# Mutating a minibinder against barstar

The target is the ribonuclease (barnase) inhibitor barstar from Micromonospora: MTVCRDAAPELPGATVLSGATARTRPALFAALAGALTLPAHLGSTWDALSDVLRDRLDAGPLTLLIIDAGELLVDEPTGQYALLFAVFGDLATSAPHPLRVVLHGASPADR

The starting binder has 64 residues: NPEEEALRHVLKYFPDARLERAREKDGIYTYTFVSGKLLIIYIWNAKTQSWSIELRKRKRRENQ

The site combines a target strand (L99 to G105), the loop after it, and a helical face bearing Y81, A82, F85, G89 and T93. The binder's fourth strand pairs with the target strand, while its first helix and third strand meet the helical face. All structures and binding outcomes here are computed, not measured.

## Variant 1

Problem: Is W51->Y predicted to give the better binder?

Solution: Yes, and it is carried forward. On the pairing strand, tyrosine keeps the backbone hydrogen bonds to target H104 and G105. It gives up tryptophan's contacts with target A69, L103 and A106 but reaches P108, so the smaller ring may fit better.

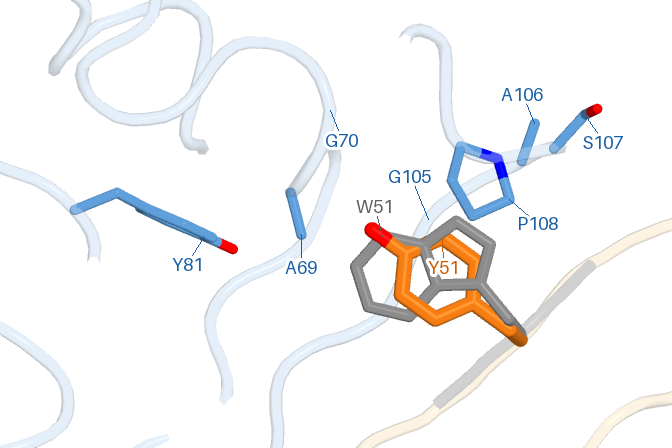
W51->Y near target A69, G105 and P108, with the old side chain gray, the new one orange and target residues blue. Here and below, any dashes link polar atoms that lie close in one sampled model; the discussion ignores those that don't recur across predictions.

## Variant 2

Problem: Does L38->E + I53->F + E54->K improve predicted affinity?

Solution: No, it drops sharply, and no reliable pose emerges. Plausibly, E38 puts charge where leucine lay against target G89 and T93, F53 crowds target F85, and K54 repels target R100, formerly a salt-bridge partner. Their effects cannot be separated.

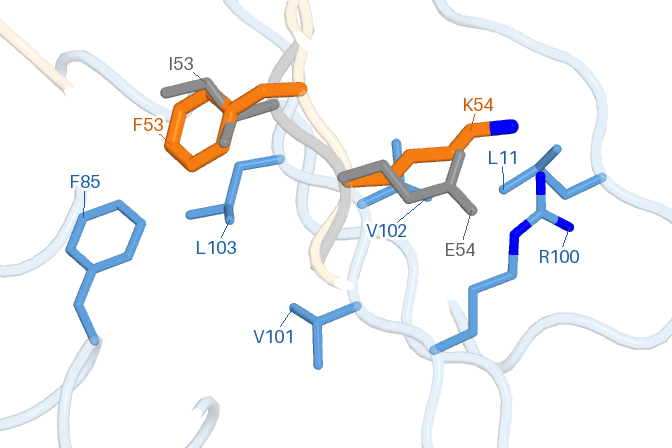
I53->F + E54->K laid onto the earlier pose, near target F85, R100 and V102.

## Variant 3

Problem: Is F14->W a predicted improvement or regression?

Solution: Neither; it performs on par. This loop position still rests on target F85. Binder I53 loses that contact while binder Y13 gains target R111, changes that may offset each other.

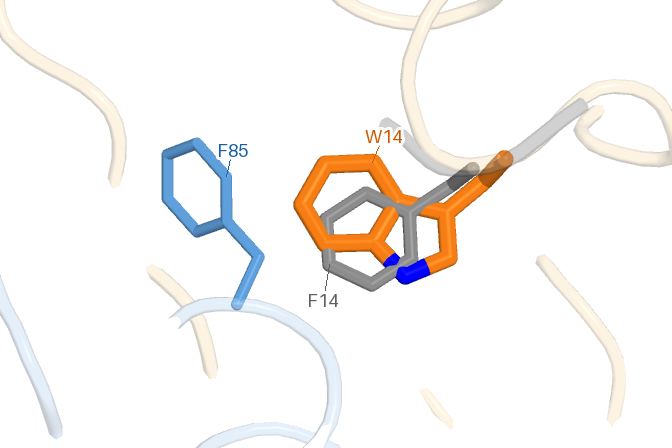
F14->W beside target F85.

## Variant 4

Problem: Is F14->M + L38->M + Q49->K expected to bind better?

Solution: No, far worse. All three positions keep their partners, and M38 adds target A92. However, binder Y13, I53 and R56 lose packing on target A82, F85 and R100, respectively, suggesting a disturbed fit that no single mutation can be blamed for.

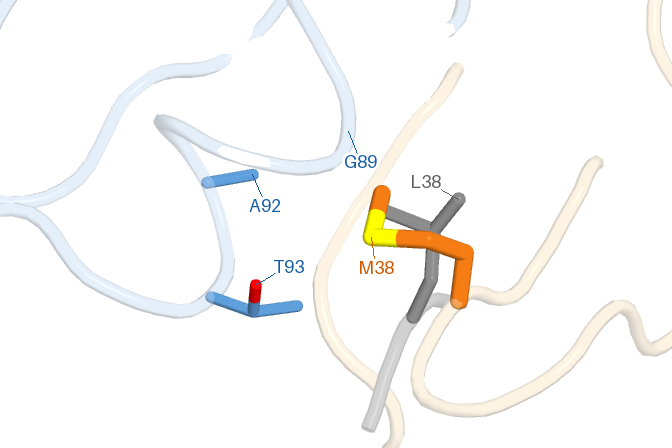
L38->M near target G89, A92 and T93.

## Variant 5

Problem: Does K12->S + Y13->Q + F14->L raise predicted affinity?

Solution: Yes, and all three join Y51 in the best design so far. Serine gives up a salt bridge to target D110. Q13 keeps tyrosine's packing and adds a hydrogen bond to the backbone of target A82, while L14 stays on target F85. Binder H9 now hydrogen-bonds to target Y81, and binder L55 reaches F88. Smaller side chains may let the helix settle, though the credit belongs to the group.

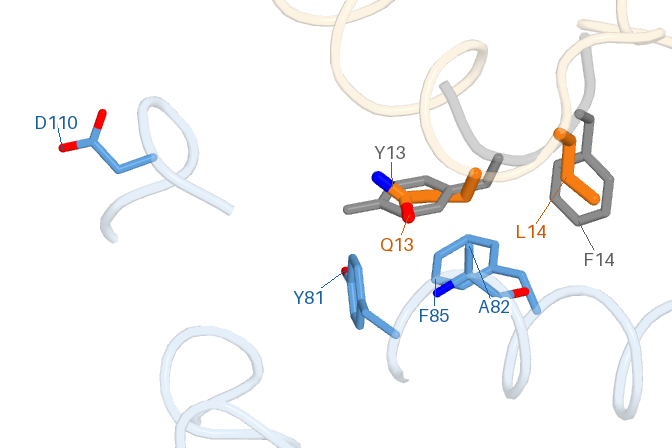
Y13->Q + F14->L near target Y81, A82 and F85.

## Variant 6

Problem: Is L38->Y modelled as a step forward or back?

Solution: A large step back. Tyrosine still meets target G89 and T93, but binder H9 and R56 lose target Y81 and R100. Glycine lets the third strand approach closely, so a bulky ring may shift the binder.

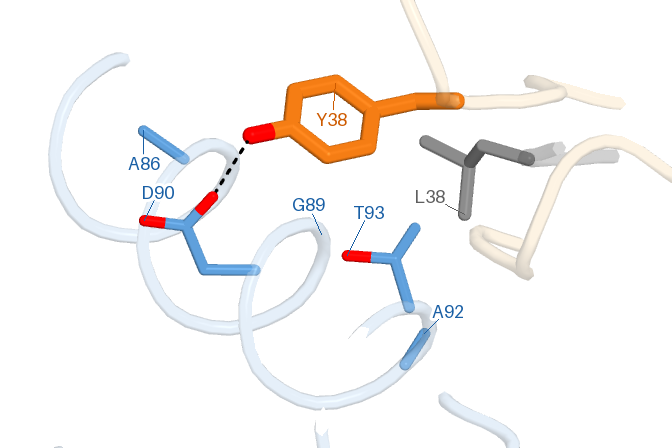
L38->Y near target G89 and T93.

## Variant 7

Problem: Is W44->V predicted to give the better binder?

Solution: No, a worse one. This third-strand tryptophan has no stable target contact, and valine only grazes target S107. The contacts do not explain the loss; tryptophan may support the binder's own fold.

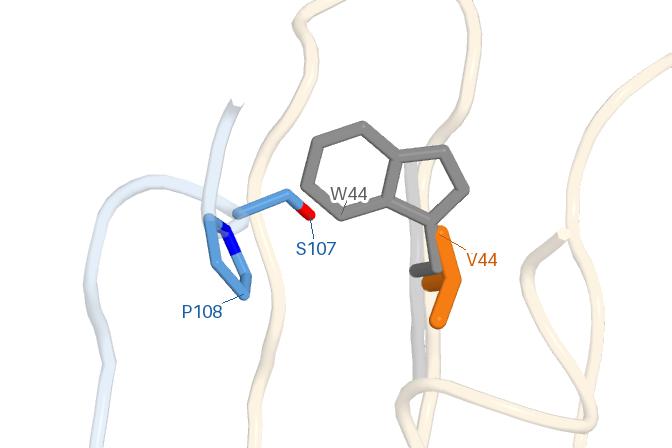
W44->V near target S107 and P108.

## Variant 8

Problem: Does L14->F + Y42->F + L55->M improve computed affinity?

Solution: No, it falls. F14 stays on target F85, F42 brushes P108, and M55 adds packing on V101. Yet binder I53 loses target F85 and binder H9 its bond to Y81, perhaps through crowding around F85.

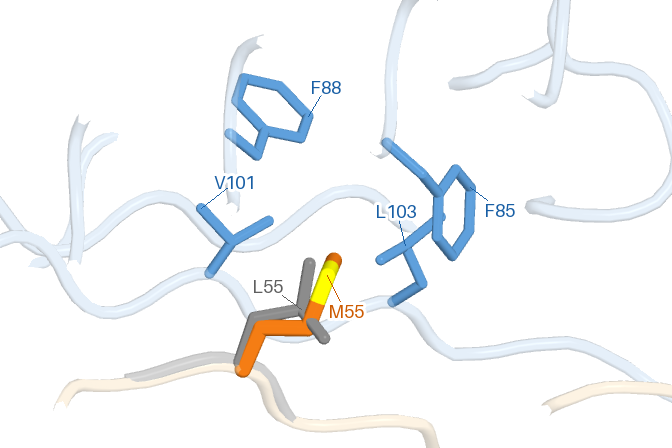
L55->M near target F85, F88 and V101.

## Variant 9

Problem: Is I53->M a predicted improvement or regression?

Solution: A regression. Methionine keeps the backbone bond to target L103 and the packing on F85, but binder L14 loses F85. Branched isoleucine probably suits the strand and leaves its neighbour room.

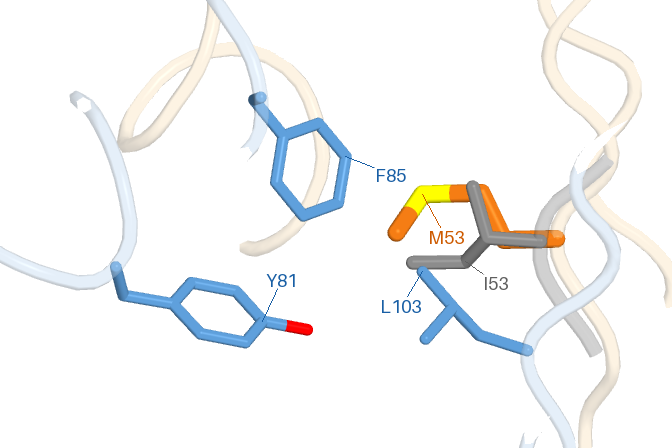
I53->M near target F85 and L103.

## Variant 10

Problem: Is R8->A + Q49->M + L55->A expected to bind better?

Solution: No, much worse. A8 loses faint contacts with target D110 and R111, M49 gains a backbone bond to S107, and A55 no longer reaches F88. Lost hydrophobic packing at 55 is a likely cause, though not an isolated one.

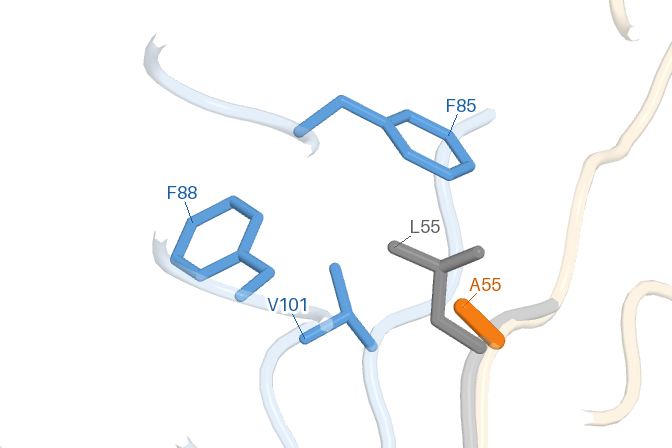
L55->A near target F85, F88 and V101.

## Variant 11

Problem: Does S12->A + Q49->D + K57->E raise predicted affinity?

Solution: No, it holds steady, so these are not kept. A12 still skims target A82, D49 gains a backbone bond to S107, and E57 loosens its contact with T93. Binder H9 trades its bond to target Y81 for packing on P108. Gains and losses may cancel.

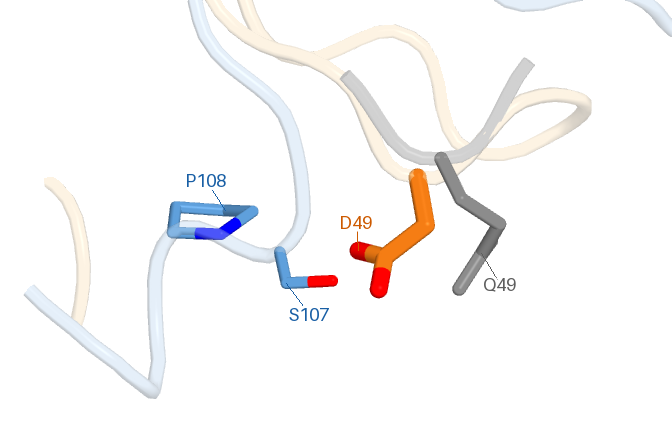
Q49->D near target S107 and P108.

## Variant 12

Problem: Is E5->M + H9->S + K47->R modelled as a step forward or back?

Solution: Neither. In the helix, M5 packs on target P108, while S9 gives up the bond to target Y81, which thus seems dispensable here. Loop position 47 remains clear of the target.

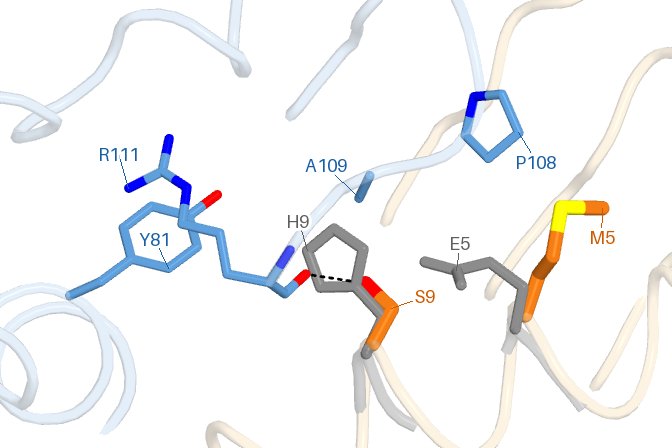
H9->S + E5->M near target Y81, P108 and R111.

## Variant 13

Problem: Is L14->M predicted to give the better binder?

Solution: No, a comparable one, so leucine stays. Methionine, similarly sized and nonpolar, covers target F85 without changing other contacts.

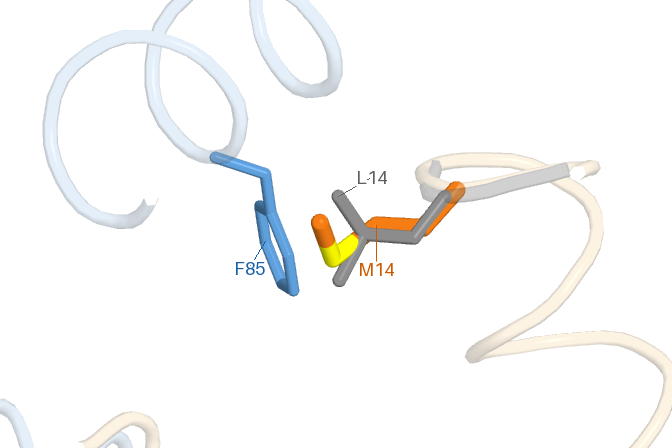
L14->M beside target F85.

## Variant 14

Problem: Does Y51->L improve computed affinity?

Solution: No, it drops. Leucine bonds to the backbone of target G105 and A106, but loses the bond to H104 and shifts its packing from G105 to A106. A flat ring probably covers the glycine better.

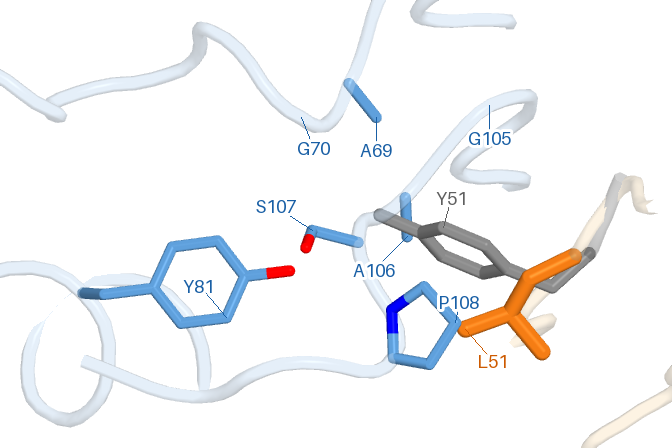
Y51->L near target G105 and A106.

## Variant 15

Problem: Is L14->W a predicted improvement or regression?

Solution: A large regression. Tryptophan packs on target F85, but binder I53 loses that contact and binder H9 its bond to Y81. Tryptophan matched phenylalanine in variant 3, so its bulk may be costly only against the arrangement introduced in variant 5.

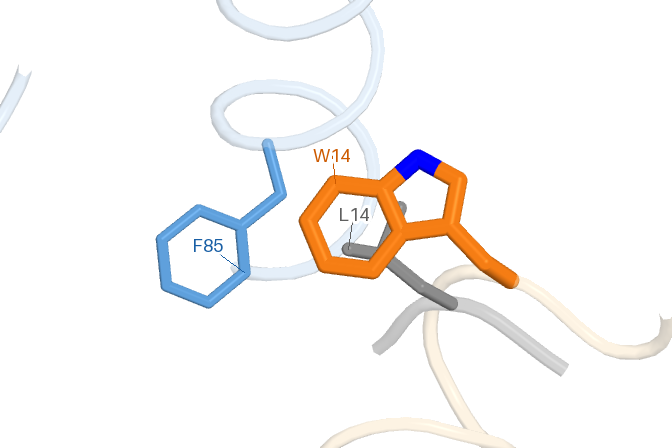
L14->W beside target F85.

## Variant 16

Problem: Is H9->F + S12->D + L55->K expected to bind better?

Solution: No, far worse. F9 packs on target Y81 without a hydrogen bond, D12 leaves the target, and K55 loses F88. Binder L14 and I53 also lose target F85. Charge in this hydrophobic patch is a plausible culprit, though it is not tested alone.

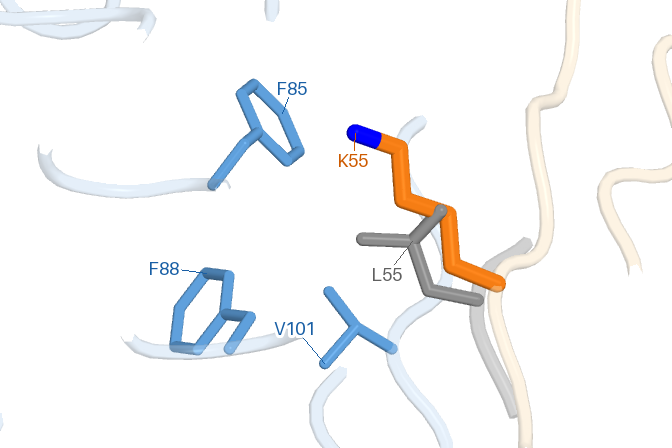
L55->K near target F85, F88 and V101.

## What this target wants

The best design overall is variant 5, carrying K12->S + Y13->Q + F14->L + W51->Y. It has a confident modelled interface and is predicted to bind better than the start: NPEEEALRHVLSQLPDARLERAREKDGIYTYTFVSGKLLIIYIWNAKTQSYSIELRKRKRRENQ

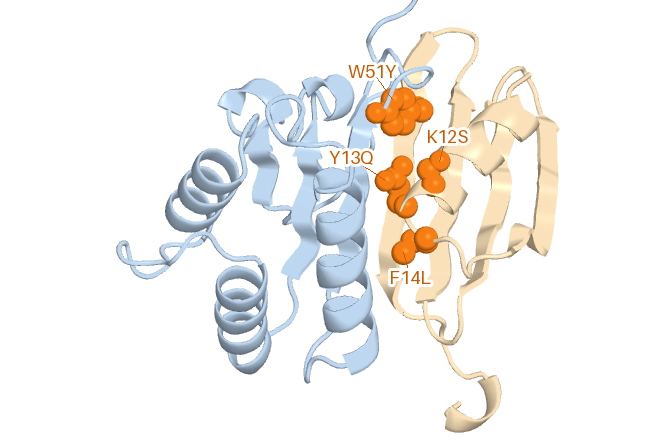
The final complex, with the target pale blue, the binder pale orange and side chains that differ from the start as orange spheres.

The predictions favor a binder strand paired with target V101, L103 and G105, with tyrosine at binder position 51 rather than tryptophan or leucine. Around target F85 they favor medium-sized nonpolar side chains: leucine or methionine at 14, isoleucine at 53 and leucine at 55, although 55 is only varied in combinations. Binder Q13 adds a polar contact to target A82, L38 fits against G89 and T93, and E54 complements R100.

Avoid tryptophan at 14 in this design, tyrosine at 38, methionine at 53 and valine in place of W44. More tentatively, avoid shrinking or charging 55 and reversing the charge at 54. Binder positions 5, 9, 12, 47, 49 and 57 appear more forgiving, at least in the combinations that perform on par.